The target is a transglycosylase SLT domain-containing protein from Bartonella: MPESFLERVAMIESKGNPNARNSKSSAGGLYQFLDSTAKQYQLNNKFDPFQATDAMARLTKNNMRYLATALGREPSQAELYLAHQQGPAGAVKLSKIPM

The starting binder is an antibody Fv, with each chain numbered sequentially: VH: EVQLVQSGAEVKKPGASVKVSCKASGYTFTSYFMHWVRQAPGQGLEWIGGIFPIVGFAKYRRKFQGRVTMTADTSTSTVYMELSSLRSEDTAVYYCTRDSVYSSPYALDYWGQGTLVTVSS VL: DVQVTQSPSSLSASVGDRVTITCRSSQSLLSKYFGNLLSWYLHKPGKAPQLLIYGASNRFSGVPDRFSGSGSGTDFTLTISSLQPEDFATYYCLQLLLPPLTFGQGTKVEIK

Computed backbone of the complex, before any changes:
Amino acid sequence: MPESFLERVAMIESKGNPNARNSKSSAGGLYQFLDSTAKQYQLNNKFDPFQATDAMARLTKNNMRYLATALGREPSQAELYLAHQQGPAGAVKLSKIPM
Amino acid sequence: EVQLVQSGAEVKKPGASVKVSCKASGYTFTSYFMHWVRQAPGQGLEWIGGIFPIVGFAKYRRKFQGRVTMTADTSTSTVYMELSSLRSEDTAVYYCTRDSVYSSPYALDYWGQGTLVTVSS
Amino acid sequence: DVQVTQSPSSLSASVGDRVTITCRSSQSLLSKYFGNLLSWYLHKPGKAPQLLIYGASNRFSGVPDRFSGSGSGTDFTLTISSLQPEDFATYYCLQLLLPPLTFGQGTKVEIK
């Protein structure tokens, strides 16, 4: 996975702050993982930038496979980000809406 | 250290179903797509389908659509492939294999030992 | 669907020979994100397939240096620089860019 994509997501989600917290959800850390998503990817400390980046890379690679399978083409970076935000099934649904 | 251990050989009659298991160990089961690949006698390798265990998403090769179901049990780190309406041409060795997502481009890096399914009239 | 065609279907060679096997794809396998999504496998009777090369050119852990992969886009080559007795097997390429995942037809390498 290109490092530039992961850096861009980190800047969008936390402005590069590994200690960022969301006051209204469990979202936290560099990529704003929810506790449930962190558990699914066995991310023990979402505030550790190395652990979080590893988990984000795994999540993104899996979303890439999912999206490529569902769309029949490689997804855009915007679609990959949407899969992080909405889940991969949600990203497929929204990707089929004309811009 | 990564191991994929499959269930034993099966003998079936035409029209029956078979369910093959693949138990994974030595890695984070939910973080990897898993695939099933078969080889009929005298034939090459054929992809059947794959499953993403964390969400249960599965995709099958078109020729198997409607006859194959892939499932995962995250509590036992086990994937299953069920093939129904068996025909003699389904006689093959069936392999489970892991899609690599870490540190490199995708590849099928570890394979189960294979399960012979024989369909005889 | 992406079609992948291997050549030759079989070959006979002596120990020490240089062997080349080609794999041609009906469309480019160059991923926007991961390079060329083509891998090479070795399959011996009675054993599971073994990964040799991933990403067209990277040797998998434990694979001897005599195995190398090259190519990009649609044309790929597996080379065995000096064939050993344990290298008789059927070799497969696999495209992993888009489902359905598709194997080449296989190349059976026979040693005298």
């Amino acid at each position: 996975m290109p490092e530039s994509f992961l850096e861009r997501v980190a800047m969008i989600e936390s402005k590069g702050n590994p200690n960022a917290r969301n006051s209204k959800s469990s979202a936290g850390g560099l990529y704003q993982f929810l506790d449930s998503t962190a558990k699914q990817y066995q991310l023990n400390n979402k505030f550790d930038p190395f652990q979080a980046t590893d988990a984000m890379a795994r999540l993104t690679k899996n979303n890439m496979r999912y999206l490529a399978t569902a769309l029949g083409r490689e997804p855009s970076q915007a679609e990959l980000y949407l899969a992080h935000q909405q889940g991969p099934a949600g990203a497929v649904k929204l990707s089929k809406i004309p811009m | 250290e990564v191991q994929l251990v499959q269930s034993g050989a099966e003998v079936k009659k035409p029209g029956a179903s078979v369910k093959v298991s693949c138990k994974a160990s030595g890695y984070t089961f939910t973080s990897y797509f898993m695939h099933w690949v078969r080889q009929a006698p005298g034939q090459g390798l054929e992809w059947i389908g794959g499953i993403f265990p964390i969400v249960g998403f599965a995709k099958y090769r078109r020729k198997f659509q409607g006859r194959v179901t892939m499932t995962a049990d995250t509590s036992t780190s086990t994937v299953y492939m069920e093939l129904s309406s068996l025909r003699s041409e389904d006689t093959a060795v069936y392999y489970c294999t892991r899609d690599s997502v870490y540190s490199s481009p995708y590849a099928l890096d570890y394979w189960g030992q294979g399960t012979l399914v024989t369909v005889s009239s | 669907d992406v079609q992948v065609t291997q050549s030759p279907s079989s070959l006979s060679a002596s120990v020490g020979d240089r062997v080349t096997i080609t794999c041609r794809s009906s469309q480019s396998l160059l991923s926007k994100y991961f390079g060329n999504l083509l891998s090479w496998y070795l399959h011996k009777p009675g054993k599971a397939p073994q990964l040799l090369i991933y990403g067209a050119s990277n040797r998998f852990s434990g694979v001897p240096d005599r195995f190398s992969g090259s190519g990009s886009g649609t044309d790929f080559t597996l080379t065995i620089s000096s064939l050993q007795p344990e290298d008789f097997a059927t070799y497969y390429c696999l495209q992993l860019l888009l489902p359905p995942l598709t194997f080449g037809q296989g190349t059976k390498v026979e040693i005298k």

The site centers on a target helix that presents Lys61, Asn62, Met64, Arg65, Tyr66 and Thr69. The antibody's heavy chain covers much of this helix and reaches across to target Gln40 and Gln42. The light chain meets the loop that follows, around target Glu74, and a nonpolar patch formed by target Met1, Pro2, Met64 and Leu80. All structures here are computer models, and the effects on binding are predicted from them, not measured.

The first design mutates heavy-chain threonine 28 and light-chain leucine 96, both to tryptophan. On this prediction, the pair would make binding weaker. Heavy-chain Thr28 hydrogen-bonds to target Gln42, and the backbone of light-chain Leu96 bonds to target Arg65. Bulky rings may crowd these spots, but the variant cannot be placed reliably on the target, and neither mutation can be singled out. The starting antibody remains the working design.

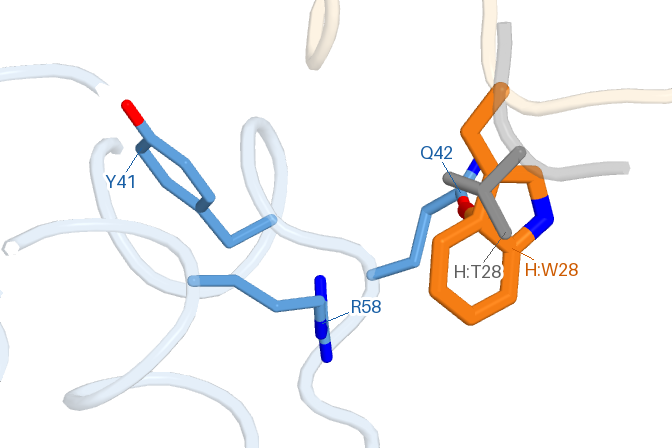
Heavy-chain threonine 28 to tryptophan near target Tyr41, Gln42 and Arg58, with the old side chain gray, the new one orange and the target blue. Throughout, dashed lines are the polar contacts of just the one model drawn; the text counts only contacts that most of the models share.

If the binder changes heavy-chain phenylalanine 52 to arginine, its complex is expected to form less readily. The phenylalanine rests against target Asn62. A positive charge may be unwelcome along a helix already carrying lysine and arginine, although there is no dependable structure to check this against.

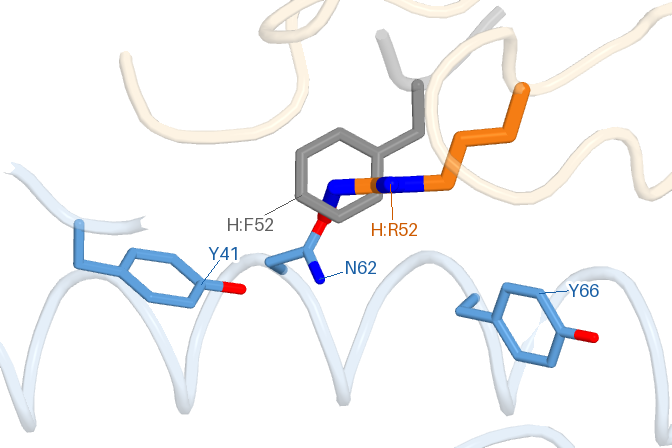
Heavy-chain phenylalanine 52 to arginine, with target Tyr41, Asn62 and Tyr66.

With light-chain leucine 97 mutated to glutamate, predicted engagement of the target wanes. The leucine lies against target Glu74, so repulsion between two acids is a plausible cause. Where the glutamate actually sits is uncertain.

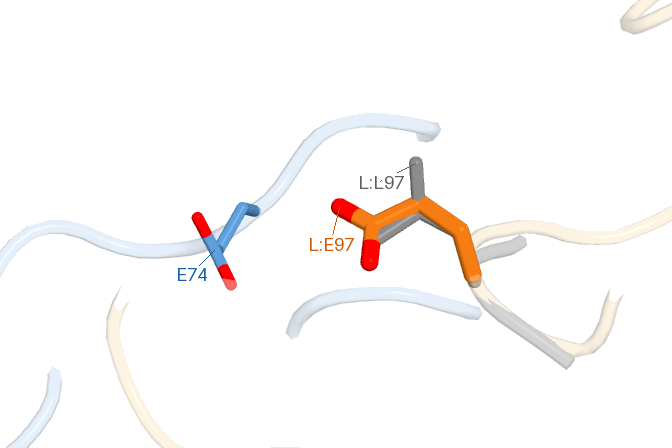
Light-chain leucine 97 to glutamate, beside target Glu74.

Mutating heavy-chain tyrosine 106 to tryptophan and light-chain tyrosine 33 to phenylalanine would, on this prediction, weaken binding. Both tyrosines hydrogen-bond to the target's backbone, the first at Lys61 and the second at Pro75 and Gln77. The replacements stay aromatic but lack the hydroxyl, which may explain the loss, though the modelled complex is too uncertain to say.

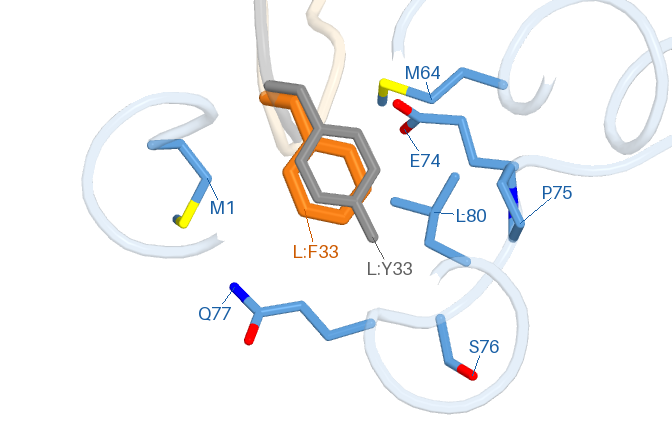
Light-chain tyrosine 33 to phenylalanine, with target Met64, Pro75, Gln77 and Leu80.

If heavy-chain aspartate 99 changes to glutamate and light-chain phenylalanine 34 to glutamine, the complex is predicted to form more readily. The longer acid keeps the salt bridge to target Arg65, while the glutamine only grazes target Met1, Lys61 and Met64, where the ring was packed. Extra reach may suit the bridge, or a polar side chain may be more comfortable beside that lysine. Both mutations enter the working design.

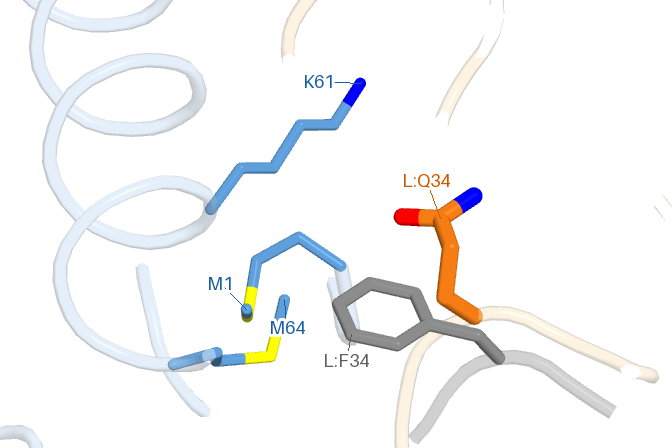
Light-chain phenylalanine 34 to glutamine, with target Met1, Lys61 and Met64.

With light-chain leucine 98 mutated to valine, modelled engagement persists essentially unchanged. Either side chain sits against target Gly72 and Arg73, suggesting that a shorter nonpolar group covers this turn adequately. The working design keeps leucine.

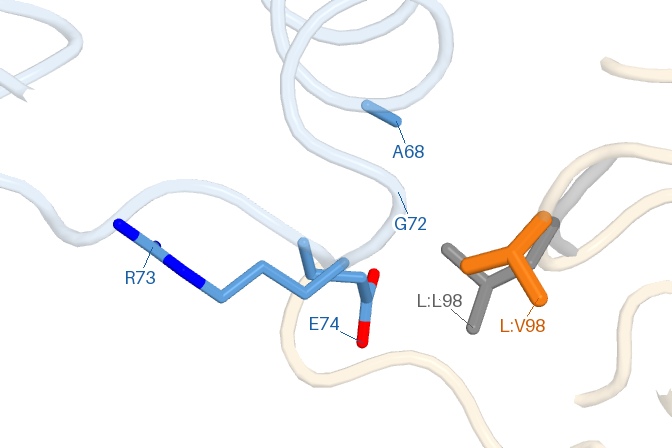
Light-chain leucine 98 to valine, with target Ala68, Gly72, Arg73 and Glu74.

The next design mutates light-chain lysine 32 to tyrosine and light-chain leucine 101 to aspartate, which is predicted to make binding much weaker. The tyrosine retains a backbone hydrogen bond to target Glu74 but loses the lysine's packing there, and heavy-chain Val101 slips off target Asn62. The aspartate gains a salt bridge to target Arg65. That bridge may not repay the cost of burying a charge, or of removing a positive one beside target Glu74.

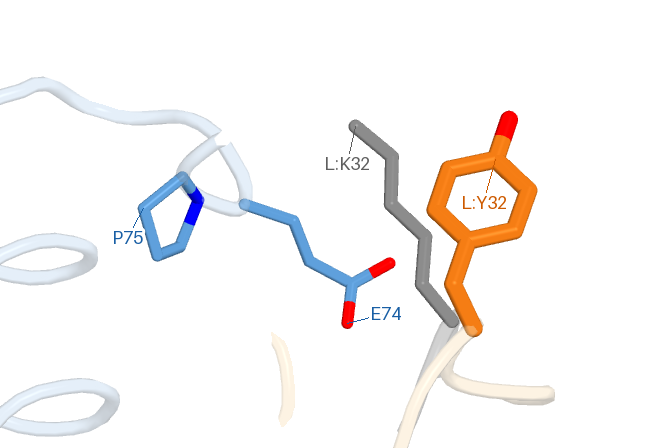
Light-chain lysine 32 to tyrosine, with target Glu74 and Pro75.

If light-chain glutamine 34 changes to isoleucine, the complex is expected to form less readily. Isoleucine packs against target Lys61 and Met64, which glutamine hardly reaches, so contacts alone do not explain the result. Together with the earlier replacement of phenylalanine, it suggests that this position prefers a polar residue. Glutamine stays.

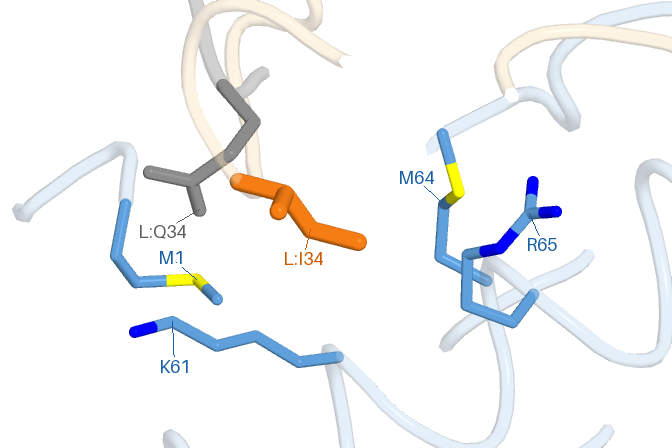
Light-chain glutamine 34 to isoleucine, with target Met1, Lys61, Met64 and Arg65.

When light-chain leucine 30 goes to arginine and light-chain leucine 98 to glutamine, computed engagement falls sharply. The arginine, like the leucine it replaces, only brushes target Glu74. The glutamine gives up the packing on target Gly72 and Arg73 that both leucine and valine provide. That is the visible loss, but the arginine could also be disturbing its own loop.

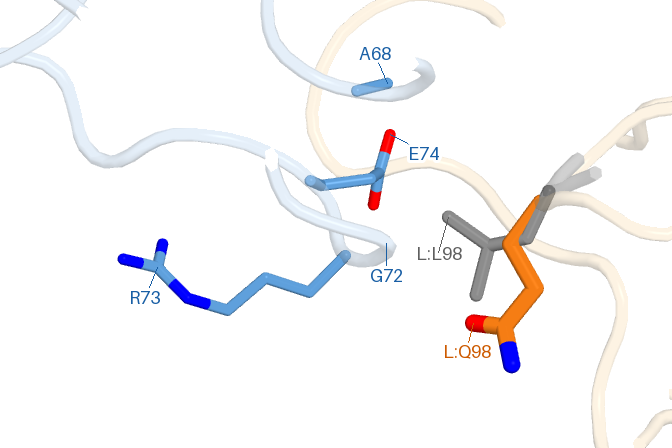
Light-chain leucine 98 to glutamine, with target Ala68, Gly72, Arg73 and Glu74.

On this prediction, mutating light-chain tyrosine 33 to histidine would make binding far weaker. Histidine still meets target Pro2 and Met64, but loses target Leu80 and the hydrogen bonds to the backbone of target Pro75 and Gln77. Tyrosine seems to do two jobs, covering a nonpolar patch with its ring while holding a hydroxyl farther out than histidine can reach.

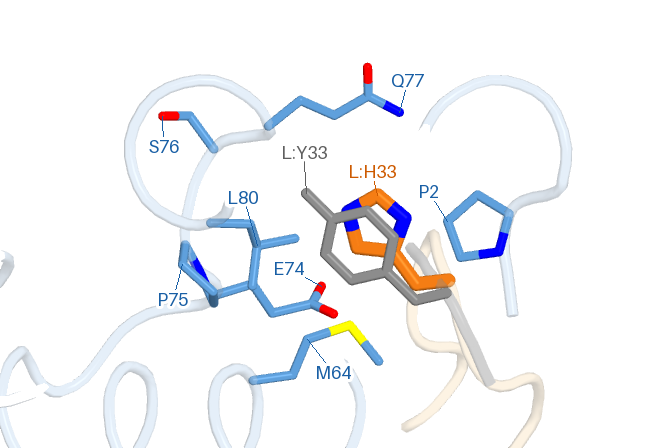
Light-chain tyrosine 33 to histidine, with target Pro2, Met64, Pro75, Gln77 and Leu80.

If heavy-chain serine 31 changes to glutamine and heavy-chain phenylalanine 33 to methionine, the modelled complex forms more readily. The serine's backbone bonds to target Asn62, whereas the longer glutamine bonds to the backbone of target Gln40 and leans on target Tyr41. Methionine gives up the ring's contacts with target Arg65 and Tyr66 and only skims Thr69. Meanwhile, heavy-chain Phe52 trades target Asn62 for Arg65 and Thr69. The gain could come from the new reach, the repacking or both, and the pair joins the working design.

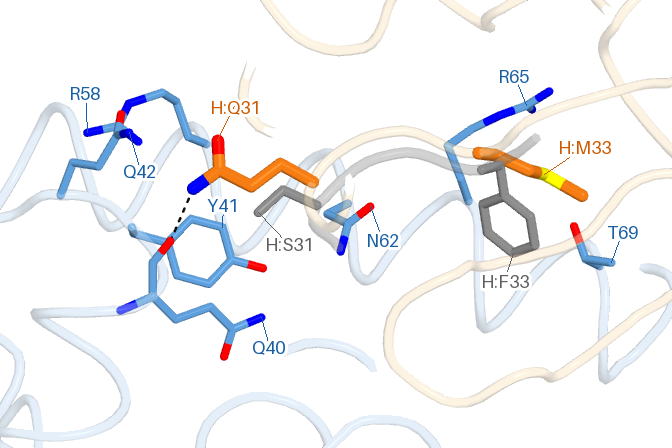
Heavy-chain serine 31 to glutamine and phenylalanine 33 to methionine, with target Gln40, Tyr41, Asn62, Arg65 and Thr69.

With light-chain serine 31 mutated to methionine, predicted engagement drops steeply. Methionine touches target Glu74 but cannot replace the serine's hydrogen bond to it. Light-chain Lys32 also loses its hold on that glutamate, and heavy-chain Tyr106 loses its bond to target Lys61. A small hydrogen-bond donor probably lets this loop settle close to the target.

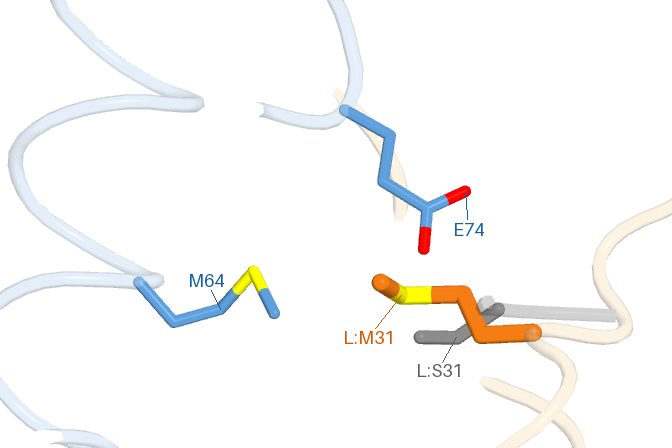
Light-chain serine 31 to methionine, with target Met64 and Glu74.

Mutating heavy-chain glutamine 31 to aspartate and light-chain lysine 32 to threonine is predicted to weaken binding. The shorter aspartate loses the bond to target Gln40 and the packing on target Tyr41. Threonine keeps the backbone bond to target Glu74 and adds a side-chain bond, but gives up the lysine's packing and complementary charge. Either mutation could be responsible, and neither is kept.

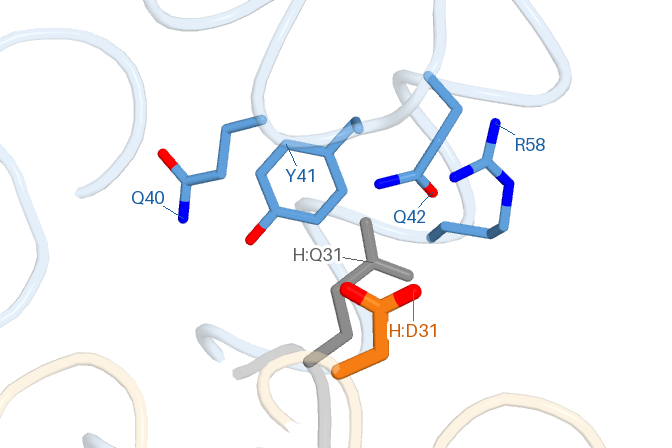
Heavy-chain glutamine 31 to aspartate, with target Gln40, Tyr41, Gln42 and Arg58.

If heavy-chain valine 55 changes to aspartate, the complex is expected to form more readily. Valine scarcely meets target Tyr66, while aspartate packs against it and makes a hydrogen bond, a natural pairing of carboxylate and hydroxyl. Heavy-chain Val101 also regains contact with target Asn62. Here the gain belongs to a single mutation, which joins the working design.

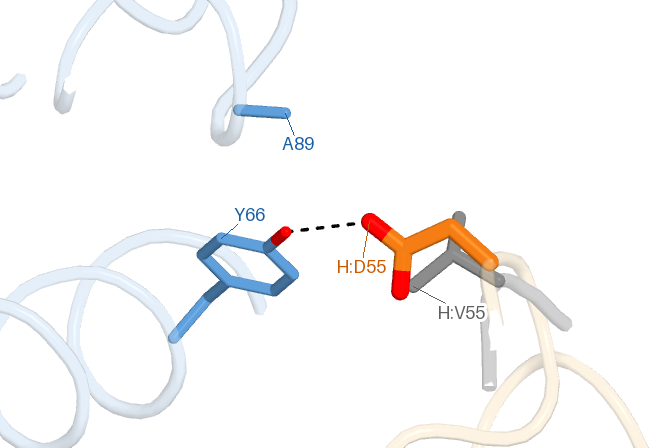
Heavy-chain valine 55 to aspartate, with target Tyr66 and Ala89.

When light-chain tyrosine 33 is mutated to valine, computed engagement wanes. Valine keeps target Pro2 and Met64 but loses the rest of the tyrosine's packing and its bonds to the target backbone. Light-chain Lys32 lets go of target Glu74 and heavy-chain Val101 leaves target Asn62, though heavy-chain Ile54 picks up target Gln40. As with histidine, lost reach and the missing hydroxyl are likely causes.

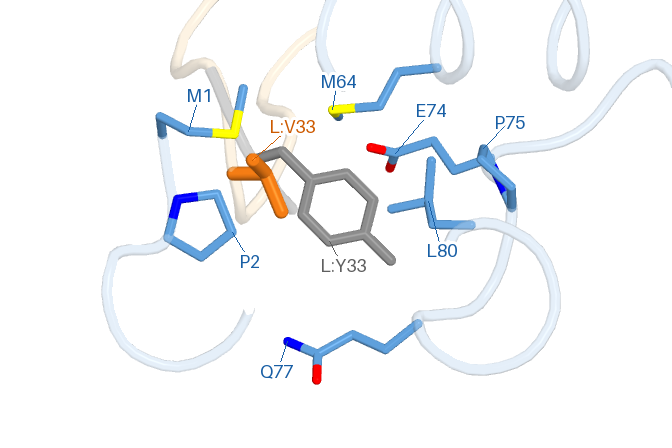
Light-chain tyrosine 33 to valine, with target Met1, Pro2, Met64, Pro75, Gln77 and Leu80.

On this prediction, mutating heavy-chain tyrosine 106 to glutamine and light-chain leucine 37 to phenylalanine would leave binding about the same. Glutamine drops the tyrosine's contacts with target Lys61 and Arg65 and finds no lasting partner, and heavy-chain Val101 leaves target Asn62. However, the new phenylalanine packs against target Arg65, and the backbone of light-chain Leu97 gains a bond to it. The gains may offset the losses, and the working design stays as it is.

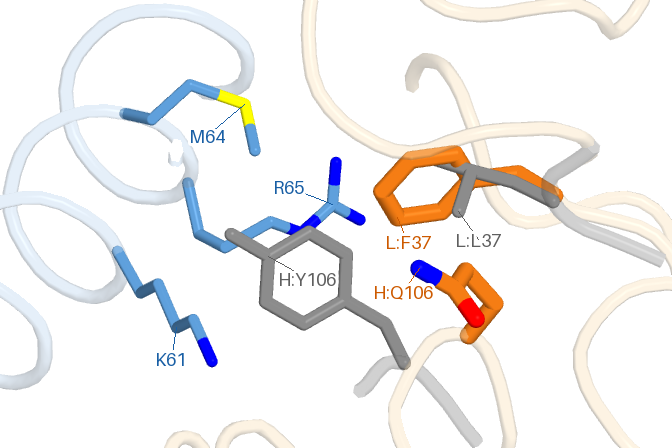
Heavy-chain tyrosine 106 to glutamine and light-chain leucine 37 to phenylalanine, with target Lys61, Met64 and Arg65.

The best design overall carries heavy-chain Gln31, Met33, Asp55 and Glu99 together with light-chain Gln34. Its interface is modelled with confidence, and it is predicted to bind far better than the starting antibody.

Its sequence is: VH: EVQLVQSGAEVKKPGASVKVSCKASGYTFTQYMMHWVRQAPGQGLEWIGGIFPIDGFAKYRRKFQGRVTMTADTSTSTVYMELSSLRSEDTAVYYCTRESVYSSPYALDYWGQGTLVTVSS VL: DVQVTQSPSSLSASVGDRVTITCRSSQSLLSKYQGNLLSWYLHKPGKAPQLLIYGASNRFSGVPDRFSGSGSGTDFTLTISSLQPEDFATYYCLQLLLPPLTFGQGTKVEIK

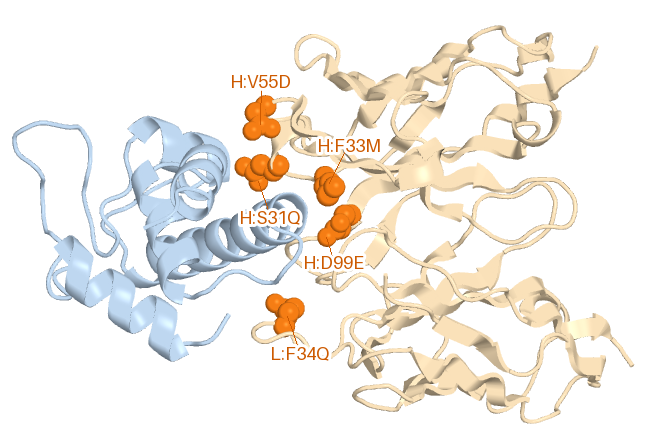
The whole final complex, with the target pale blue, the binder pale orange and the side chains that differ from the start as orange spheres.

Along the target's helix, the predictions favor an acid at heavy-chain 99 to pair with target Arg65, phenylalanine at heavy-chain 52 to cover the surface, and aspartate at heavy-chain 55 to bond with target Tyr66. Glutamine at heavy-chain 31, favored together with methionine at 33, extends the interface to target Tyr41. An aromatic ring against target Arg65 may be able to come from either chain.

On the light chain, they favor tyrosine at 33 to span the nonpolar patch and reach the target backbone, and a small donor, serine, at 31 for target Glu74. Nonpolar residues suit light-chain 97 and 98, glutamine suits 34, and lysine appears to suit 32, though that evidence comes only from paired mutations. They argue against shortening light-chain Tyr33, putting an acid at light-chain 97 or placing arginine at heavy-chain 52. They also caution against trusting an added contact, since extra packing or a new salt bridge can accompany weaker predicted binding.